# Design review: a minibinder against a GAD-like domain protein

The target is a GAD-like domain protein from Bacillota.

Target sequence: MIEDFVKVKDVDKETIEKYRGKLPDEYLEIWQEHGYCTFYNGYLKIIDPEEYQALLERSYFLGNVSIPIMATAFGDIITWEKDEFLGIVKYRYGDNDVIQARFKYFMMDVEFGELDEEFFTIEQYDEAVEKYGELEYDECFGYVPLLALGGNESVNNLKKVKMKEHIALIYNMVGEI

Starting binder sequence: MTKIERMKARLKETLKALKKLLREGEPITSKEARKYIKRLRYYMLTVSIEDPSYDFSEFRFFQ

A model of the two together, with the target as the first chain:
């Protein structure tokens, strides 16, 4: 059982019904019970696909066949793809990859503390929170200068930034992933 | 390297790694082998969308 959901706001019933049959039932249950929220010590966010879809489609080569459903504390966008795969767009690295083949298996990894800590850079997240404080819901830790522009991948180069604005900045500076 | 070329490279690298794992005795049903199989399926799907003419014959046992 995941016990650290922090609700930010409700998801409209209309939005839940719009995505029924398009997103896993387990994901919609999180919307119903916890709304738009954070969990996993603030590392993960449940986001509004309506808010991020246009940005994803402009910035990710598979964006038009992907639904943005979660974000990490580093502004990576986690996607639901082809009614099967949990993908991730890591704007900070200019790359995408696959996390898991079913949403429920990802949530089991979260529940049992078995997320790949190197893949998700959890240690650096913990250090960033200790150094800079917790993120607001609309924030992420962004590297300044950007890694693609020669910035160092270190806690000292992280800054709290507005997540959508930072993703757009990366896209505008370095192009589509 | 283009995005699709990157995905094709990952597809081939993943198959090579899985074959090595199986040759070394890892059961195809193991947790470790399944990690490679899910990645293989994802990359095949991505490549099939972006290059419908790609020849997947060497991957058919993992579909």
């Amino acid at each position: 059982m995941i016990e650290d959901f922090v609700k930010v706001k409700d998801v409209d019933k209309e939005t839940i019904e719009k995505y029924r049959g398009k997103l896993p039932d387990e994901y919609l249950e999180i919307w119903q019970e916890h709304g738009y929220c954070t969990f996993y010590n603030g590392y993960l966010k449940i986001i509004d696909p309506e808010e991020y879809q246009a940005l994803l489609e402009r910035s990710y080569f598979l964006g038009n066949v992907s639904i943005p459903i979660m974000a990490t504390a580093f502004g990576d966008i986690i996607t639901w793809e082809k009614d099967e795969f949990l993908g991730i767009v890591k704007y900070r690295y200019g790359d995408n990859d696959v996390i898991q083949a079913r949403f429920k298996y990802f949530m089991m990894d979260v529940e049992f503390g078995e997320l790949d800590e190197e893949f998700f850079t959890i240690e650096q997240y913990d250090e960033a929170v200790e150094k800079y404080g917790e993120l607001e819901y609309d924030e992420c830790f962004g590297y300044v200068p950007l890694l693609a522009l020669g910035g160092n991948e270190s806690v000292n180069n992280l800054k709290k930034v507005k997540m959508k604005e930072h993703i757009a900045l990366i896209y505008n500076m370095v192009g589509e992933i | 390297m283009t995005k699709i070329e990157r995905m094709k490279a990952r597809l081939k690298e993943t198959l090579k790694a899985l074959k090595k794992l199986l040759r070394e005795g890892e059961p195809i049903t193991s947790k470790e082998a399944r990690k490679y199989i899910k990645r293989l399926r994802y990359y095949m799907l991505t490549v099939s969308i972006e290059d419908p003419s790609y020849d997947f014959s060497e991957f058919r046992f993992f579909q």

All structures and outcomes described here are computed predictions, not experimental measurements.

## Helix 2 at positions 42, 49 and 50

With I49V, the binder likely ranks alongside the starting sequence, which remains the working design. Binder Ile49 rests against target Lys82, whereas the shorter valine makes no lasting contact. Binder Tyr42 now touches Lys82, perhaps offsetting the loss.

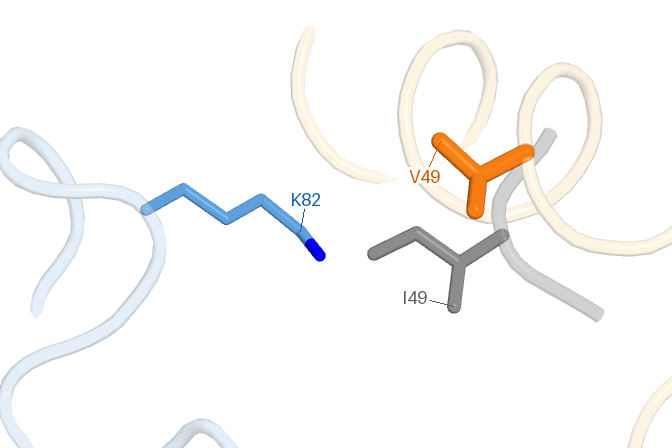
I49V beside target Lys82, with the old side chain in gray, the new one in orange and target residues in blue. Throughout, dashed lines are the polar contacts of just the one model drawn; a bond that most other predictions lack is treated as absent in the text.

The binder bearing Y42H is predicted to engage the target far less tightly than the working design does. Tyr42 hydrogen-bonds to target Tyr60 and Glu81 and lies against Glu81, Phe85 and Val98. The mutant cannot be placed reliably on the target and is dropped; the smaller histidine probably cannot span these polar and nonpolar partners.

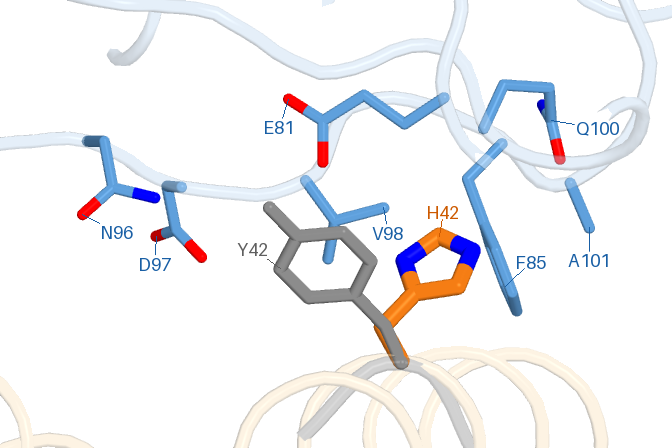
Y42H laid onto the earlier design's pose, near target Glu81, Phe85 and Val98.

With E50D in place, predicted binding is far weaker, so Glu50 stays. This glutamate lies against target Phe61 and Leu62, while the mutant has no dependable binding geometry. Aspartate keeps the charge with less hydrocarbon to offer these nonpolar residues, though that hardly explains so large a loss.

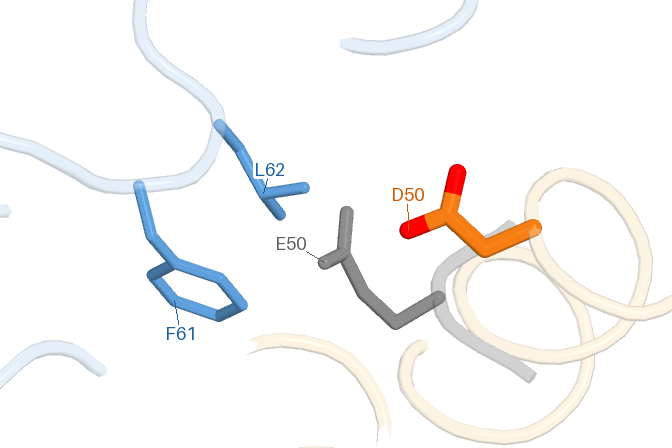
E50D beside target Phe61 and Leu62.

With Y42W, the binder likely ranks below the working design, and the mutation is set aside. Its placement on the target is uncertain. Tryptophan preserves a broad aromatic face, but it is bulkier and lacks the hydroxyl that presumably suits target Tyr60 and Glu81.

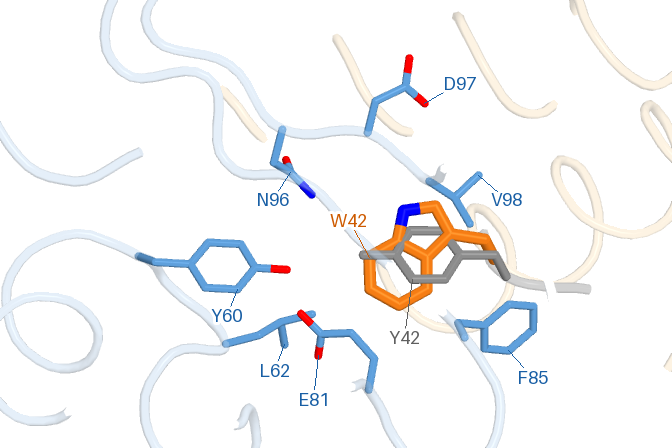
Y42W among target Tyr60, Glu81, Phe85 and Val98.

## Helix 1 and the contact with target Lys82

The binder bearing K3H is predicted to engage the target more tightly and becomes the working design. Binder Lys3 touches target Phe61, Glu176 and Ile177, forming a salt bridge with Glu176 and a hydrogen bond to its backbone. His3 gives up the salt bridge but still hydrogen-bonds to Glu176 and sits against Phe61 and Ile177. A compact ring may suit this partly nonpolar patch better than a flexible charged chain. Binder Thr46 also gains a hydrogen bond to target Lys82.

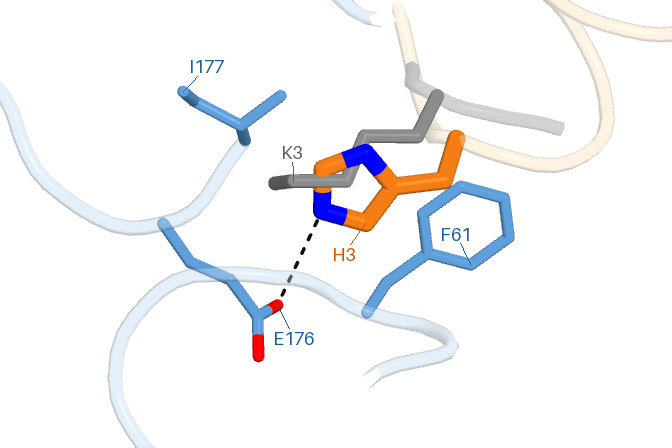
K3H beside target Phe61, Glu176 and Ile177.

With L45Q in place, predicted binding is about the same, and the working design keeps its leucine. Both side chains lean on target Lys82 from helix 2, suggesting that this contact tolerates a polar amide.

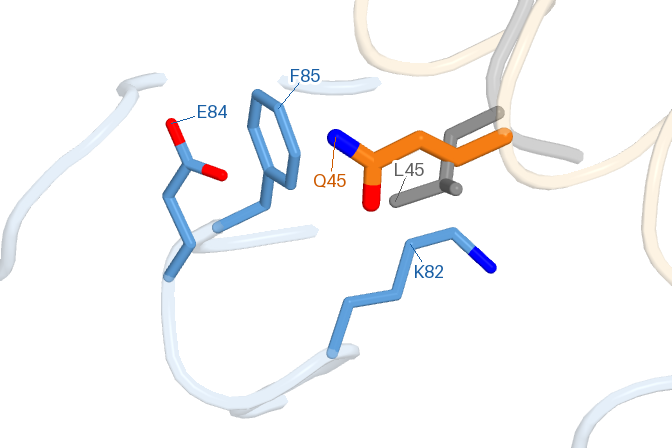
L45Q near target Lys82, Glu84 and Phe85.

With R10K, the binder likely ranks above the working design, and the mutation is carried forward. Lysine, like arginine, forms a salt bridge with target Asp95 and a hydrogen bond to the Asn96 backbone. The new contacts lie elsewhere: binder His3, Arg6 and Tyr43 settle against target Glu176, Ile177 and Val98, respectively. The smaller cation may let both helices seat more closely.

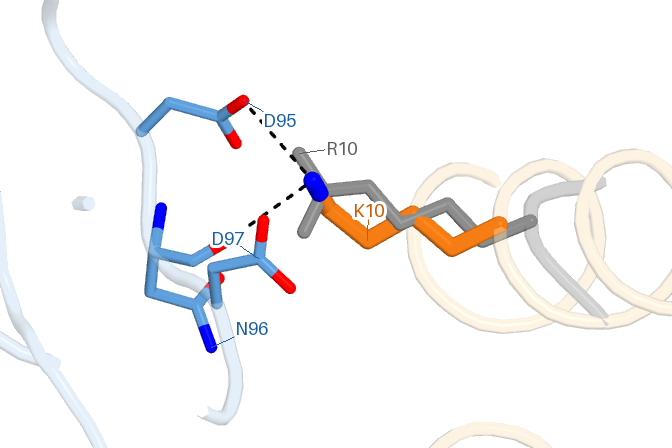
R10K beside target Asp95, Asn96 and Asp97.

## Facing target Phe61 and the strand around Val98

The binder bearing E50K is expected to engage the target less tightly and is not kept. In the working design, Glu50 only grazes target Leu62. Lys50 lies against target Phe61 and Leu62 and hydrogen-bonds to the Phe61 backbone, and other contacts appear, including a salt bridge from binder Lys10 to target Asp97. However, binder Arg6, Tyr42 and Tyr43 lose their packing against target Ile177, Lys82 and Val98, respectively. The gains may come at the cost of overall fit.

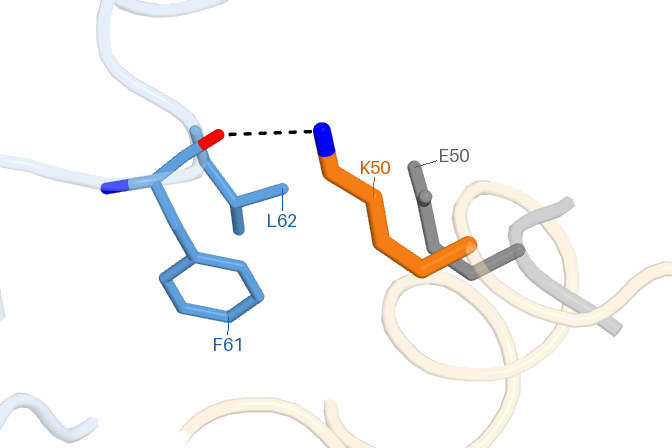
E50K beside target Phe61 and Leu62.

With H3W+K10T+R39T in place, predicted binding is far weaker, and all three mutations are discarded. In the working design, His3 meets target Phe61, Glu176 and Ile177, Lys10 pairs with target Asp95, and Arg39 pairs with target Asp97 while touching Val98 and hydrogen-bonding to its backbone. The mutant finds no convincing placement. Short, neutral threonines cannot make those salt bridges, and tryptophan may crowd its site, but the effects cannot be separated.

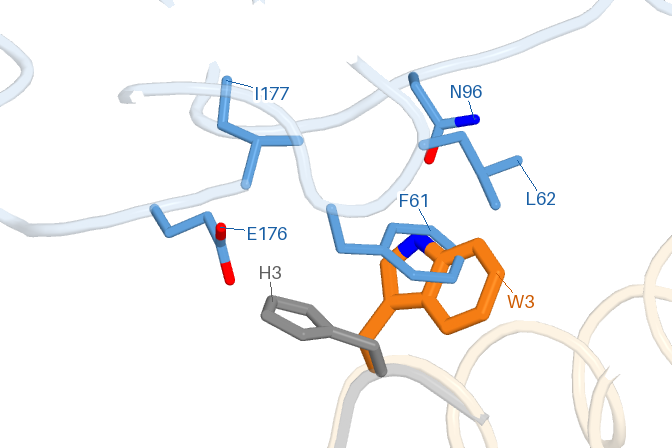
H3W laid onto the earlier design's pose, near target Phe61, Glu176 and Ile177.

With Y42I, the binder likely ranks far below the working design, so tyrosine stays. Ile42 touches only target Gln100, abandoning the tyrosine's hydrogen bonds and packing. The binder shifts: its His3 leaves target Glu176 and Ile177 for Leu62 and Phe85, and its Met7 meets target Val98. Together with the histidine and tryptophan mutants, this suggests that tyrosine's ring and hydroxyl jointly hold the binder in register.

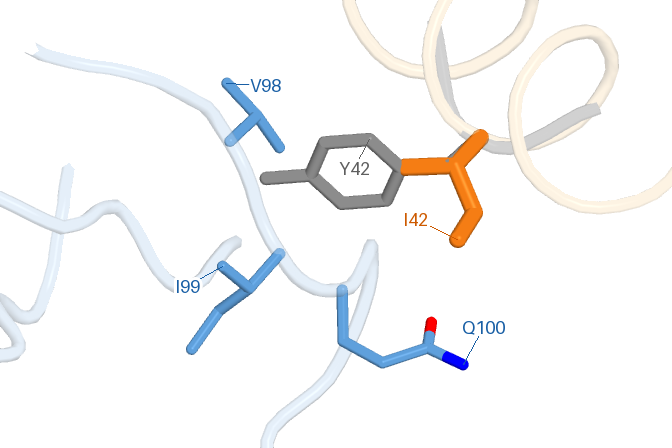
Y42I with the old binder laid onto the new pose, near target Val98, Ile99 and Gln100.

The binder bearing K38I+Y43F+E50L is predicted to engage the target more tightly and becomes the working design. Ile38 loses the lysine's hydrogen bond to target Gln100, but stays against Gln100 and Ala101 and also reaches Phe85. Phe43 rests on target Asp97, whereas tyrosine hydrogen-bonds to it and touches Val98. Leu50 just brushes target Phe61, much as glutamate brushes Leu62.

Elsewhere, binder Lys35 gains a salt bridge with target Asp116, while binder His3 and Arg6 lose packing against target Glu176 and Ile177. Added nonpolar contact at target Phe85 is a plausible benefit, but no mutation can be credited alone.

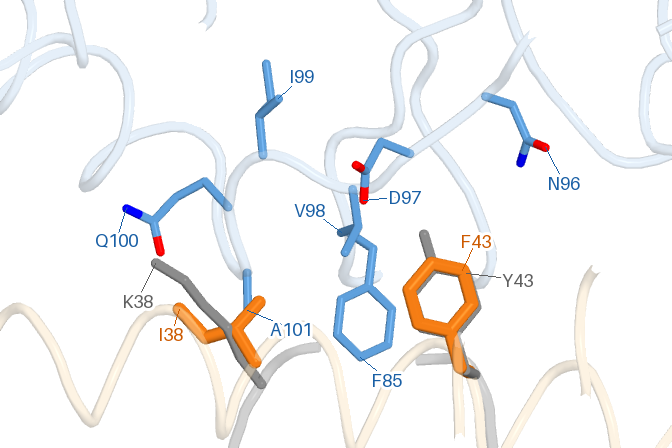
K38I+Y43F near target Phe85, Asp97, Gln100 and Ala101.

With R39K in place, predicted binding is about the same, and Arg39 is retained. Lysine reproduces both the salt bridge with target Asp97 and the contact with Val98, so either long, positive side chain appears to serve.

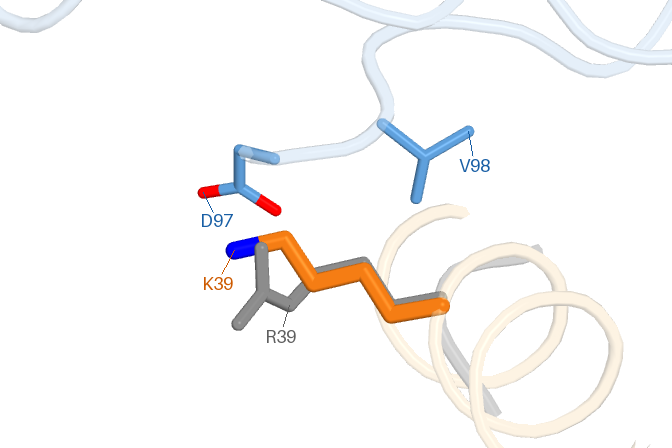
R39K beside target Asp97 and Val98.

## Positions 45 and 46 and the surrounding surface

With L45A, the binder likely ranks alongside the working design, which is unchanged. Even alanine touches target Lys82, as leucine and glutamine do. Side-chain bulk at this binder position seems to contribute little.

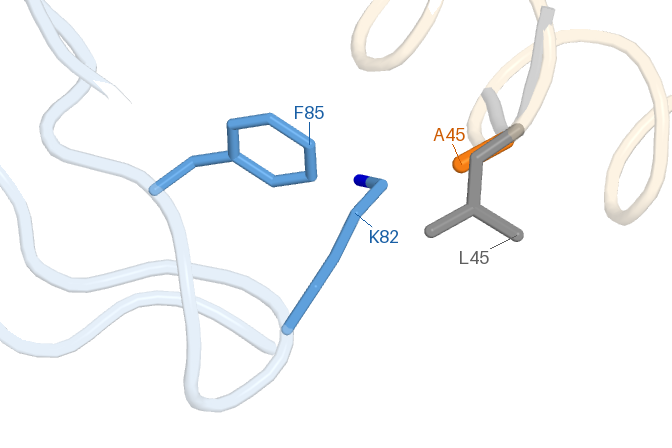
L45A near target Lys82 and Phe85.

The binder bearing T46V is expected to engage the target about as tightly as the working design does, and Thr46 stays. Replacing the hydroxyl with a methyl trades a hydrogen bond to target Lys82 for nonpolar contact with Phe61 and Leu62. Binder Tyr42 also loses touch with Lys82, and these changes may roughly cancel.

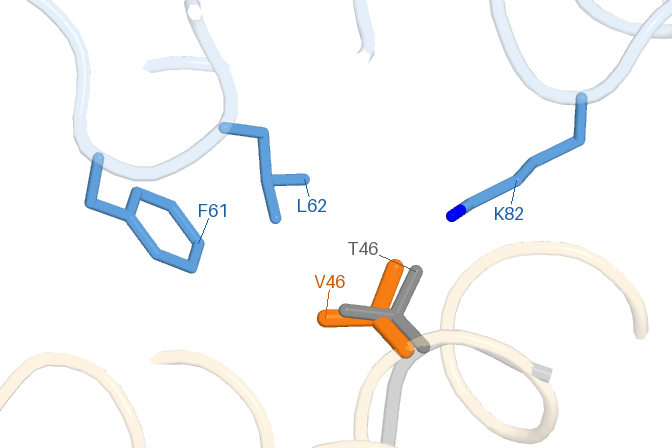
T46V among target Phe61, Leu62 and Lys82.

With R39K+E58P+F61K in place, predicted binding is about the same, and the set is not adopted. Lys39 again preserves the arginine's contacts with target Asp97 and Val98. The binder's own Glu58 and Phe61 lie in a loop, where neither they nor their replacements contact the target consistently.

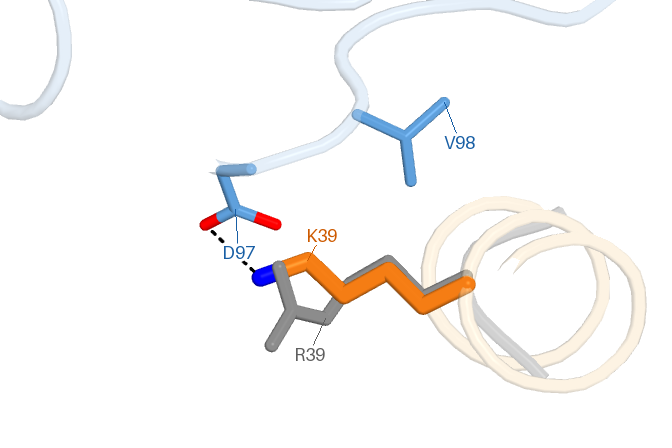
R39K, from the combined mutant, beside target Asp97 and Val98.

With K20R, the binder likely ranks level with the working design, which keeps Lys20. Neither side chain at this helix 1 position holds a contact with the target. The salt bridge from binder Lys35 to target Asp116 disappears without evident cost, suggesting that it matters little.

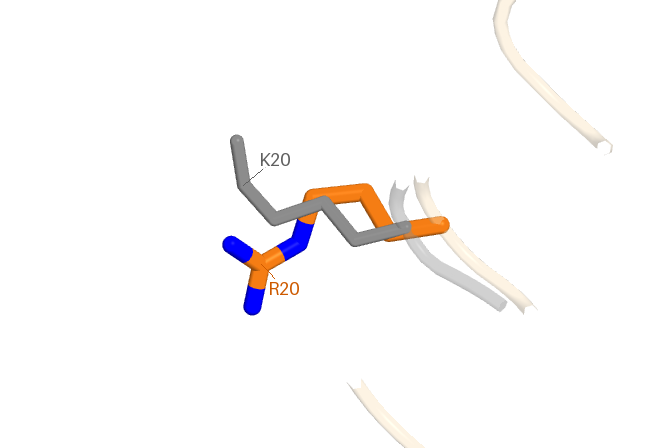
K20R, with no target residue close enough to be drawn.

## The interface as a whole

The best design overall carries K3H+R10K+K38I+Y43F+E50L. It is predicted to bind far better than the starting sequence, and its interface is modelled with confidence.

Final binder sequence: MTHIERMKAKLKETLKALKKLLREGEPITSKEARKYIIRLRYFMLTVSILDPSYDFSEFRFFQ

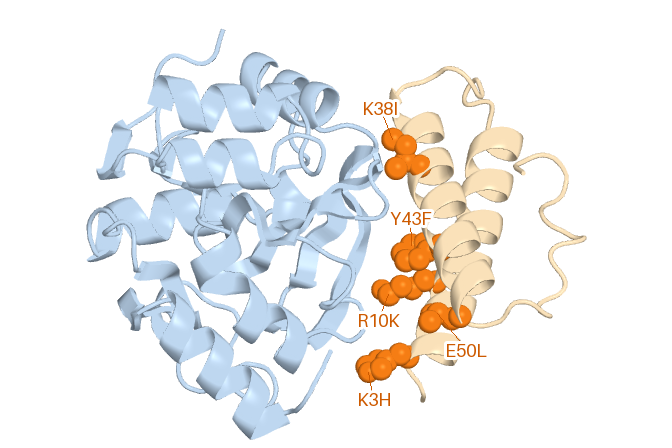
The final complex, with the target in pale blue, the binder in pale orange and side chains that differ from the start as orange spheres.

The predictions favor an interface centered on binder Tyr42, hydrogen-bonded to target Tyr60 and Glu81 with its ring against Phe85 and Val98. They also favor positive side chains along the target's acidic strand: binder Arg6 and Lys10 opposite Asp95, and arginine or lysine at position 39 opposite Asp97. Histidine is preferred to lysine at binder position 3, beside target Phe61, Glu176 and Ile177, and nonpolar residues at 38, 43 and 50 are favored as a set. Binder Arg41 and Lys31 pair with target Glu84 and Glu114, although, like Arg6, they are untested by mutation.

Binder positions 20, 45, 46, 49, 58 and 61 tolerate the substitutions tried without predicted gain. The predictions argue against replacing Tyr42, against aspartate or lysine at 50, and against combining tryptophan at 3 with threonines at 10 and 39.